# Side-chain replacements in a minibinder for ADP-ribosyltransferase EFV

The target is NAD(+)--arginine ADP-ribosyltransferase EFV from Macrococcus, or possibly one domain of it.

Target sequence: MNFRDISLLIDMLIGLLENAIHLSFKSHVKNITNVINSVLATYDNDRATKYIELEQLKLEIKRLNTEHYKVIQDSIEQYKVLSYIHTKTPSEFLLSQMTGDDVKSSIGNYDELLKHLDSEVDEYKLSTIVNNHINKLTDELSGVVTSNALNDIDNKQTLQAVEHTVDKYKRHAQNLANLETGKAQSQANIDIDEENKEKYKLRKIWISQRDKRVRETHIILDATEADKDGLFHSKPTKAKGLAPRMMKGALAMKENAGCRCSIGYRINGVELQQMDKNHMSKEHQVLYERTKFDRYQMWLDKVSENIHPAYYEQLSKGIDWDRKQMLKKKKNTVRDDATKFKEMLENGFHKKADGSWGY

Starting binder sequence: SEKKEKLSEIYLLLVKAFLRSVKRLIDEGEPPSQSPNFSEYLKEEIRRVFESERVDERVIRFLDDRVSSMNFLEFVLFLLIFYELIEED

Folding the sequences together gives this model.
């Protein structure tokens, strides 16, 4: 029913993306280490061609990184669009329930959304940020391998350093994915506010997760309204911005990094999630009671019945004991299918010499 | 391990099919979590992706029978659980 339920779906989508990035990097580190090891296995500091060999290795490392990061960038872009849609459409449904109107917007096609969700500033475009990751990873890998090879460092130590470096950039990619997907969520909330604030005198409200992990500056912002220009102001950092993860200013990184906050709304000073029925007309009170069977609350119940244990903690707040028992029961059904699929793939299934997958 | 590696490759093929299904629905103006067509598009993209990687038909048939009929949220949960099972090893 509420905006917290929308945020849970977005957290699940971010989790999917971070998981895919982790597994993709495990494959990538194998490819990188195979190429490096094949060069190091025959490398000799007395060879006249050693600098050419090391430079050609750098070029191959860059090629592999570029290919890998194209997949990463494409995934981040797709999840940004998905995050935007699954924030905007359910939020408009909630606003429709609370206002008694049909709150809808035009949501462009995939390419229009992707362009809308990217920065207009070249240095902050996703493609530019990804290219910087490619270049930095390439330079760090090439630097470690070249320095260690020229100094006769053990190849095993060199490969361990390579694996550590790739793991560092995996975490950088996961952090980028989290930030970019979260900014798409925030942009959906900004667009809703801009499209509806005149008609409903709508005001954005900062909603923190209200847990031990929330930073002090966001505890101060919690439950505060944006100003008339739609800006939130963090007094301790002097940062200001239209939404969580989109704060600007010299210290804005302290506000944006790792932020899990969201946006709620007030209409005429009444918070939608805490709206007092006494401020509604009789007709709107009847409509509110009829529509309290929210499709998104029913969706949350359905998803919560099958949710992974890692997300269980976020759902357990405000959920009674009986509902938790039903969630465990439904989760086992999807887990049974996943377990059977895993067993099918463990019993003689493999990649054959010709590249096909079979038994 | 080699067991984790093959499971991870198959997981990433499922994610690829998922994202292709999502893009088709978005381009048609349908929010994927609310689309009655998600299961049909997922089935088509799983077959397309897995056949292009020459995955054994028995695997594709299992997915057709058990997984491709899932709605968007059920399939998101399936992917999260399958990932967890891979990482338990």
């Amino acid at each position: 029913m509420n905006f917290r339920d929308i945020s849970l779906l977005i957290d699940m989508l971010i989790g999917l993306l971070e998981n895919a990035i982790h597994l993709s990097f495990k494959s990538h580190v194998k490819n990188i280490t195979n190429v490096i090891n094949s060069v190091l296995a025959t490398y000799d500091n007395d060879r006249a061609t050693k600098y050419i060999e090391l430079e050609q290795l750098k070029l191959e490392i860059k090629r592999l990184n570029t290919e890998h990061y194209k997949v990463i960038q494409d995934s981040i872009e797709q999840y940004k669009v998905l995050s935007y849609i699954h924030t905007k459409t359910p939020s408009e449904f909630l606003l429709s329930q609370m206002t008694g109107d049909d709150v809808k917007s035009s949501i462009g096609n995939y390419d229009e959304l992707l362009k809308h969700l990217d920065s207009e500033v070249d240095e902050y475009k996703l493609s530019t940020i990804v290219n910087n990751h490619i270049n930095k990873l390439t330079d760090e890998l090439s630097g470690v391998v070249t320095s260690n090879a020229l100094n006769d460092i053990d190849n095993k130590q060199t490969l361990q350093a390579v694996e550590h470096t790739v793991d560092k950039y995996k975490r950088h990619a996961q952090n980028l994915a989290n930030l970019e997907t979260g900014k798409a969520q925030s942009q959906a909330n900004i667009d809703i506010d801009e499209e509806n604030k005149e008609k409903y005198k709508l005001r954005k409200i900062w909603i923190s997760q209200r847990d031990k992990r929330v930073r002090e500056t966001h505890i101060i912002l919690d439950a505060t309204e944006a100003d008339k220009d739609g800006l939130f102001h963090s007094k301790p950092t002097k940062a200001k911005g239209l939404a969580p993860r989109m704060m600007k200013g010299a210290l804005a990184m302290k506000e944006n990094a790792g932020c899990r906050c969201s946006i709620g709304y007030r209409i005429n000073g009444v918070e939608l999630q805490q709206m007092d029925k006494n401020h509604m007309s009789k007709e709107h009170q009847v409509l509110y009671e009829r529509t309290k069977f929210d499709r998104y609350q029913m969706w949350l119940d359905k998803v919560s019945e099958n949710i992974h244990p890692a997300y269980y903690e976020q759902l357990s707040k405000g959920i009674d004991w009986d509902r938790k028992q039903m969630l465990k029961k439904k989760k086992n059904t999807v887990r049974d299918d996943a377990t059977k699929f895993k067993e099918m793939l463990e019993n003689g299934f493999h990649k054959k010499a010709d590249g096909s997958w079979g038994y | 391990s080699e067991k984790k590696e093959k499971l991870s490759e198959i997981y990433l093929l499922l994610v690829k099919a998922f994202l292709r299904s999502v893009k088709r629905l978005i381009d048609e103006g349908e929010p994927p979590s609310q689309s009655p067509n998600f299961s049909e598009y997922l089935k088509e993209e799983i077959r397309r992706v897995f056949e292009s990687e020459r995955v054994d038909e028995r695997v594709i048939r299992f997915l057709d029978d058990r997984v491709s009929s899932m709605n968007f949220l059920e399939f998101v949960l399936f992917l999260l659980i399958f990932y967890e099972l891979i990482e338990e090893d």

All structures and binding effects reported here are computed, and none is measured.

## The terminal helices and neighboring loops

Design 1 applies K6N/F78I/L80A/Y83H to the starting binder, the initial reference. Binder Lys6 hydrogen-bonds to the backbone of target Leu345 and Phe349. In the binder's last helix, Phe78 lies against target Val334, Asp337, Ala338 and Phe341, Leu80 against Met12 and Leu16, and Tyr83 against Asn19, His22 and Leu23. These replacements likely make a much looser binder. Asn6 gives up those hydrogen bonds, Ile78 no longer reaches target Asp337 or Phe341, Ala80 only grazes Leu16, and His83 loses His22. Smaller side chains probably leave the interface underfilled.

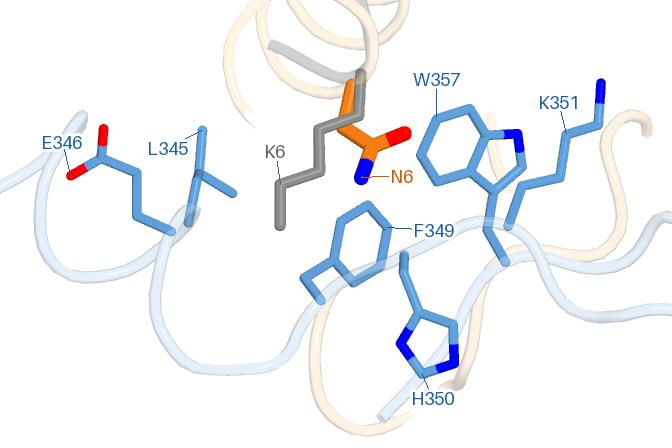
K6N near target Leu345, Phe349, His350 and Trp357, with the old side chain gray, the new one orange and target residues blue. The close-ups each come from a single predicted structure, whose polar contacts are dashed; the text follows the consensus of the predictions, so the two can differ.

Design 2 carries E9Y/R58Q/L77A/E84K. Binder Glu9 forms a salt bridge with target Lys351, Arg58 touches target Tyr359, Leu77 touches target Val334, and Glu84 has no persistent partner. In this variant, the predicted bond is about as strong as in the reference, which is retained. Tyr9 lacks the salt bridge, Gln58 keeps its contact, and Ala77 hardly meets the target. The lost interactions appear dispensable, unless opposing effects cancel.

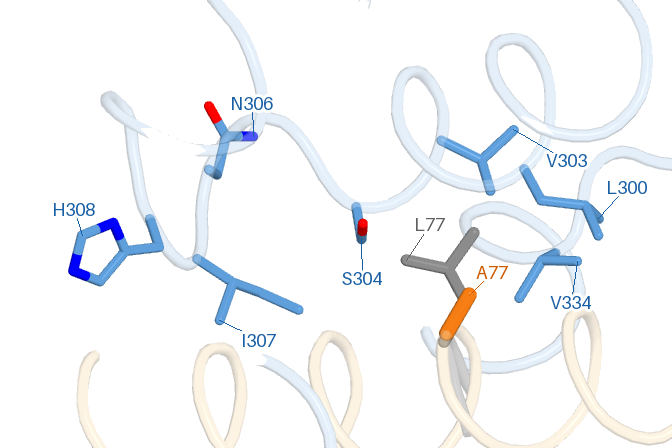
L77A with target Ile307 and Val334.

Design 3 introduces I26W/P32D/L85W. Binder Ile26 rests on target Val81, Ile85 and Tyr110, the loop residue Pro32 on Leu82 and His86, and binder Leu85 on Ala338, Thr339 and Lys342. So edited, the binder is expected to bind far less strongly. Trp26 trades target Val81 for Asn109, Asp32 has no lasting contact, and Trp85 keeps the same neighbors. Lost loop packing or a poor fit of the bulky rings could be responsible.

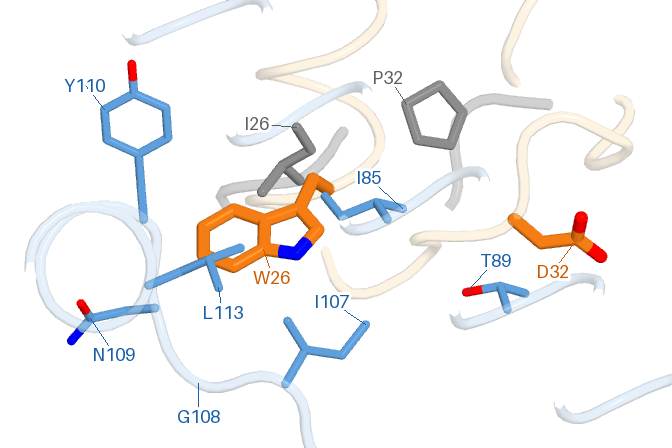
I26W and P32D with target Ile85, Asn109 and Tyr110.

Design 4 tests K23E/E74A/F78L/Y83R. Binder Lys23 touches target Tyr110 and Glu74 grazes target Val334, while Phe78 and Tyr83 sit as before. The set likely loosens binding greatly relative to the reference. Glu23 disengages, Leu78 misses target Asp337 and Phe341, and Arg83 hydrogen-bonds to target His22 but leaves Asn19. The parallel with design 1 suggests that one or both aromatic rings matter, although they are replaced together each time.

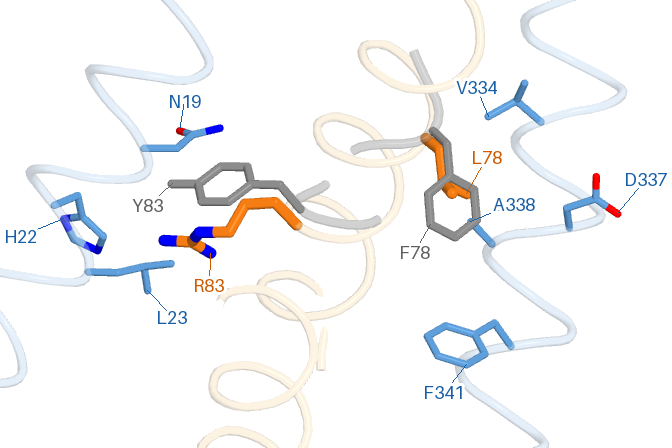
F78L and Y83R with target Asn19, His22, Leu23, Val334 and Phe341.

Design 5 combines R58H/L77N/L85E, at binder positions touching target Tyr359, Val334 and the Ala338/Thr339/Lys342 patch, respectively. Here the modelled bond is much weaker than in the reference. His58 and Asn77 make only glancing contacts, and Glu85 exchanges packing for hydrogen bonds to target Thr339 and Lys342. Since design 2 tolerates other replacements at positions 58 and 77, suspicion falls on the charge placed at a formerly nonpolar contact.

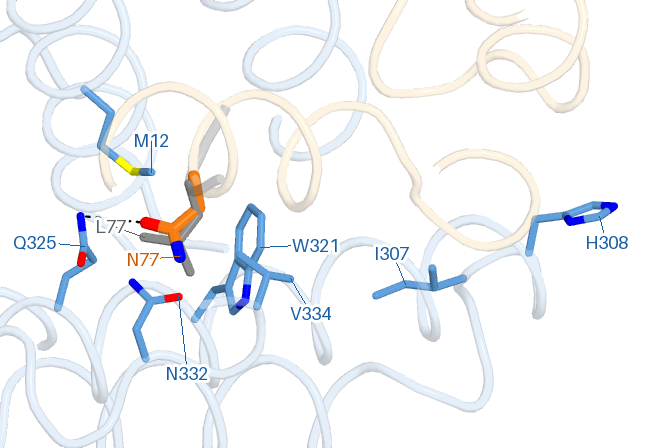
L77N with target Met12 and Val334.

Design 6 makes only K23R, where the lysine of the binder's first helix leans on target Tyr110. With this replacement, the binder is predicted to bind more strongly, and it becomes the reference. Arg23 touches the same tyrosine, so the contacts do not clearly explain the gain. Its flat, positive guanidinium group may suit the aromatic ring and the adjacent target Asp111.

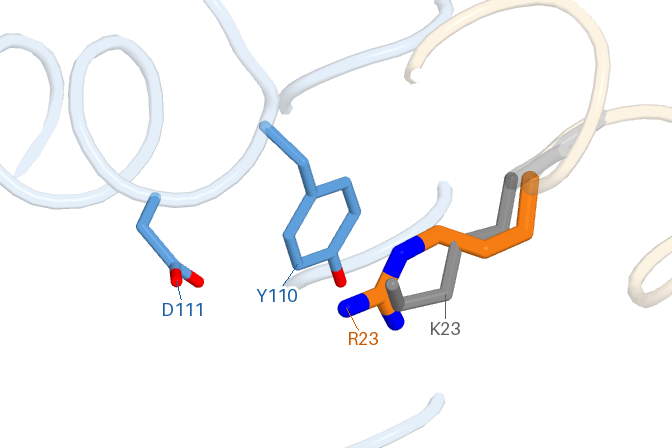
K23R with target Tyr110 and Asp111.

Design 7 makes I81F, where the binder's isoleucine meets target Lys331, Val334, Arg335 and Ala338. This likely leaves the binder neither tighter nor looser, and the reference stands. Phe81 keeps only target Val334 and Arg335, so its extra bulk apparently adds no useful packing.

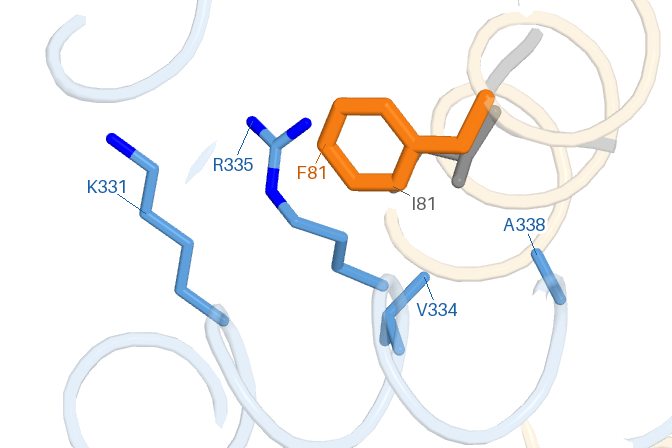
I81F with target Lys331, Val334, Arg335 and Ala338.

Design 8 carries E9D/F18T/V76E. Binder Glu9 pairs with target Lys351, Phe18 touches target Leu16, and Val76 touches target Met12 and Leu16. The variant's computed bond is far weaker than that of the reference. Asp9 loses the salt bridge, Thr18 loses contact, and Glu76 remains against the same nonpolar residues. Burying a carboxylate there is a plausible cause, since design 2 gives up the same salt bridge without evident cost.

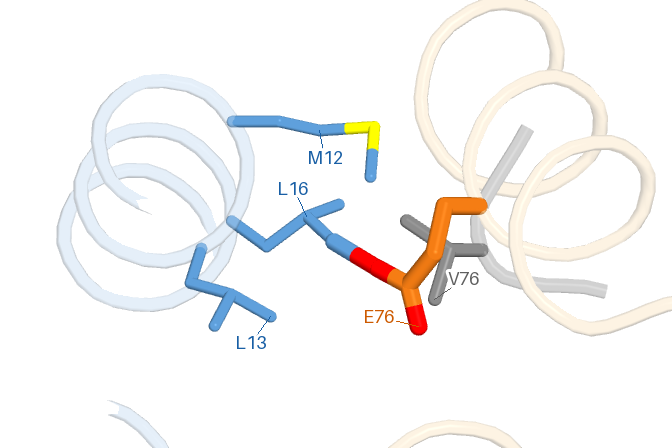
V76E with target Met12, Leu13 and Leu16.

Design 9 applies R23K/Y83T/L85D. Binder Arg23 touches target Tyr110, Tyr83 covers target Asn19, His22 and Leu23, and Leu85 packs against target Ala338 and Thr339. Edited this way, the binder is expected to bind much less strongly. Thr83 offers only a hydrogen bond to target Asn19, and Asp85 only a salt bridge with Lys342. Reversing K23R probably contributes, and the polar links seem to be poor substitutes for packing.

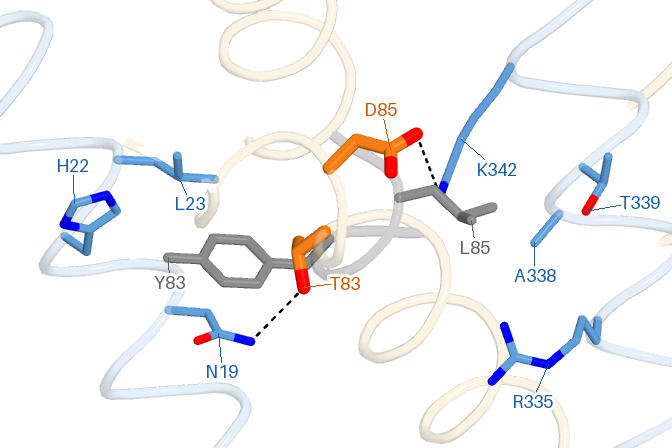
L85D and Y83T with target Asn19, Leu23, Ala338, Thr339 and Lys342.

## The loop at target His86 and the surface around Met12

Design 10 introduces P31T/S33L/Q34Y/V76M. In the binder's loop, Pro31 touches target Thr89, Ser33 hydrogen-bonds to His86, and Gln34 skims Thr89 and Pro90. Binder Val76 lies on target Met12 and Leu16. The replacements likely make a tighter binder, which becomes the reference.

Thr31 hydrogen-bonds to target Thr89, and Leu33 packs against His86 while keeping a backbone hydrogen bond. Tyr34 spreads over target Thr89, Pro90, Phe93, Tyr311 and Leu315, and Met76 additionally reaches target Leu9 and Leu13. Broader nonpolar coverage probably helps, although no replacement can be credited alone.

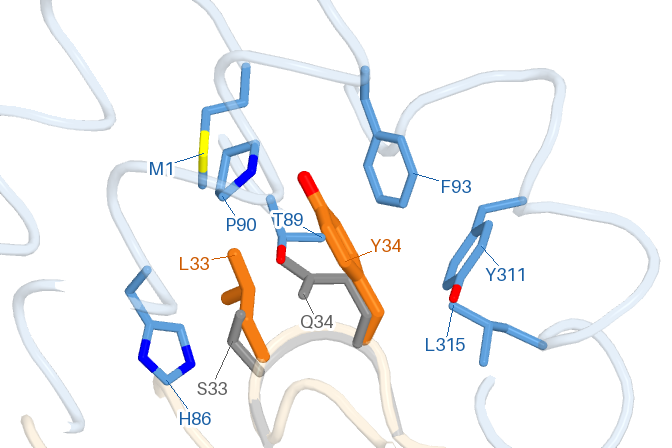
Q34Y and S33L with target His86, Thr89, Pro90 and Phe93, the old binder laid onto the new pose.

## The target's C-terminal region and the binder helices

Design 11 tests D56L/E74Y/L80I. Binder Asp56 forms a backbone hydrogen bond with target Trp357 and touches Gly358 and Tyr359. Binder Glu74 touches target Met326, and Leu80 meets target Met12, Leu16 and Tyr296. The predicted bond is about as strong as in the reference, which stays. Leu56 disengages, Tyr74 hydrogen-bonds to target Asp337, and Ile80 retains Met12 and Leu16. Gains and losses may balance.

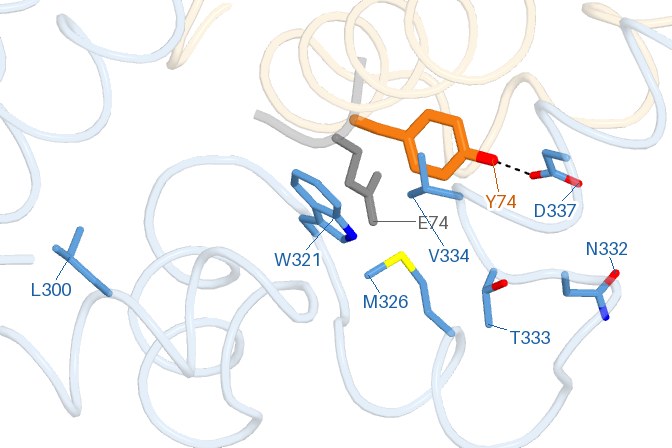
E74Y with target Met326, Val334 and Asp337.

Design 12 makes I81F in the current reference, where binder Ile81 touches target Phe293, Val334, Arg335 and Ala338. The edited binder is predicted to bind about as strongly, and isoleucine is kept. The ring again contacts only target Val334 and Arg335, suggesting that this site accepts either hydrophobic shape.

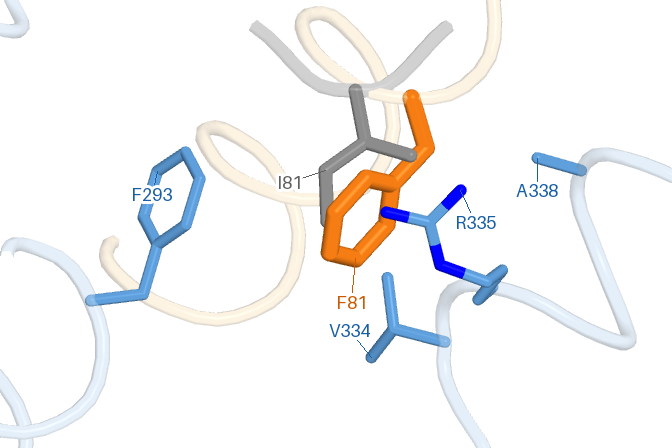
I81F with target Phe293, Val334, Arg335 and Ala338.

Design 13 applies K6E/Y11W/K16Q to the binder's first helix. Lys6 hydrogen-bonds to the backbone of target Leu345 and Phe349, Tyr11 touches target Leu23, and Lys16 has no regular partner. The set likely tightens binding, and this design becomes the reference.

Glu6 packs against target His350 and Trp357 and hydrogen-bonds to the Lys351 backbone, while binder Lys3 takes over the former bonds of Lys6. Trp11 extends across target Asn19, Ala20 and Leu23, and Gln16 remains unengaged. The wider ring and the rearranged hydrogen bonds are both plausible contributors.

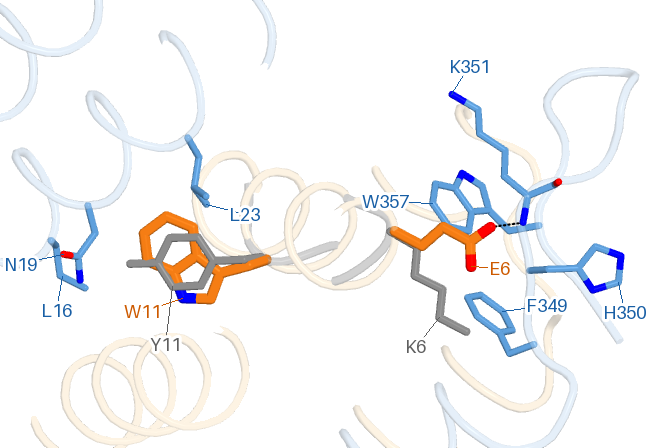
K6E and Y11W with target Asn19, Leu23, His350, Lys351 and Trp357.

Design 14 carries E5I/E6D/F82N/L85F. Binder Glu5 pairs with target Lys30, and Glu6 meets target His350, Lys351 and Trp357. Binder Phe82 covers target Phe341 and Lys342, and Leu85 occupies its usual patch. The modelled bond is weaker than in the reference, so the replacements are dropped. Ile5 now touches target Phe349, Asp6 pairs with Lys30, and binder Lys3 loses its hydrogen bonds, suggesting a shifted helix. Phe85 keeps its neighbors, but Asn82 scarcely reaches target Phe341, which probably costs hydrophobic packing.

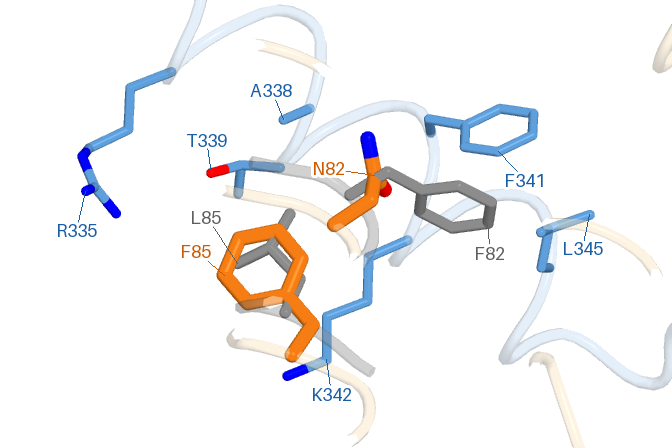
L85F and F82N with target Ala338, Thr339, Phe341 and Lys342.

Design 15 combines E6A/F18L/R23Y/D56L. Binder Glu6 and Asp56 both contact target Trp357, and Phe18 grazes target Leu16 and Leu82. Binder Arg23, still on target Tyr110, now also forms a salt bridge with Asp111. With these replacements, the binder is expected to bind less strongly, and the reference is kept. Tyr23 gains target Gln78, Val81 and Leu82 but lacks the salt bridge. Ala6 moves to target Phe349, Leu56 disengages, and binder Lys3 again loses its hydrogen bonds. The added packing apparently fails to offset the polar losses.

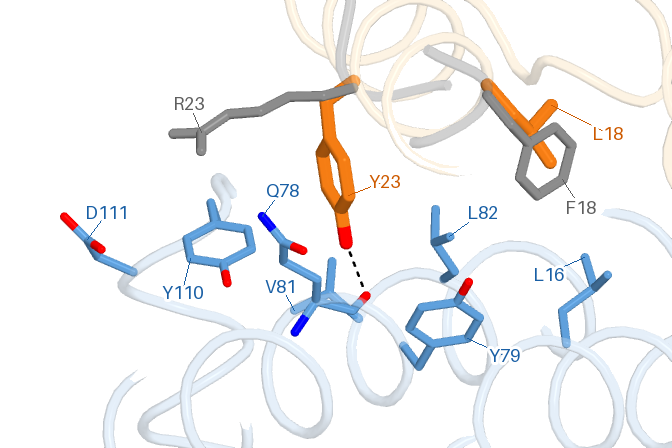
R23Y and F18L with target Leu16, Gln78, Val81, Leu82, Tyr110 and Asp111.

## The complete interface

The best binder is design 13, which carries K6E/Y11W/K16Q/K23R/P31T/S33L/Q34Y/V76M. It is predicted to bind far more strongly than the starting binder, with a confidently modelled interface.

Final binder sequence: SEKKEELSEIWLLLVQAFLRSVRRLIDEGETPLYSPNFSEYLKEEIRRVFESERVDERVIRFLDDRVSSMNFLEFMLFLLIFYELIEED

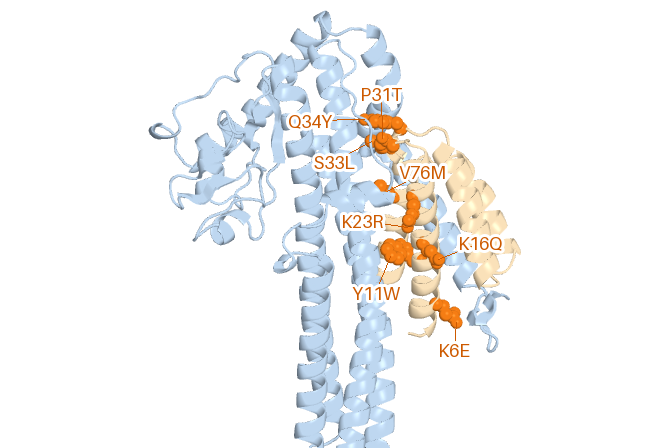
The final complex, with the target pale blue, the binder pale orange and side chains that differ from the start as orange spheres.

The predictions favor extensive nonpolar packing from the binder's last helix. Met76 and Leu80 cover the target's Met12/Leu16 surface, Phe78 and Phe82 meet target Phe341, Tyr83 lies on target Asn19 and Leu23, and Leu85 fits against target Ala338, Thr339 and Lys342. Elsewhere, the favored binder places Trp11 over target Ala20 and Leu23, Glu6 beside target His350 and Lys351, and Thr31, Leu33 and Tyr34 along target His86 to Pro90. Arginine at binder position 23, facing target Tyr110 and Asp111, is the only gain isolated by a single replacement.

Binder position 81 accepts isoleucine or phenylalanine, and positions 9, 58, 77 and 84 appear to allow some variation. Although the evidence comes from combined replacements, the predictions disfavor acidic residues at binder positions 23, 32, 76 and 85, aromatic bulk at 85, and loss of the rings of Phe78, Phe82 and Tyr83.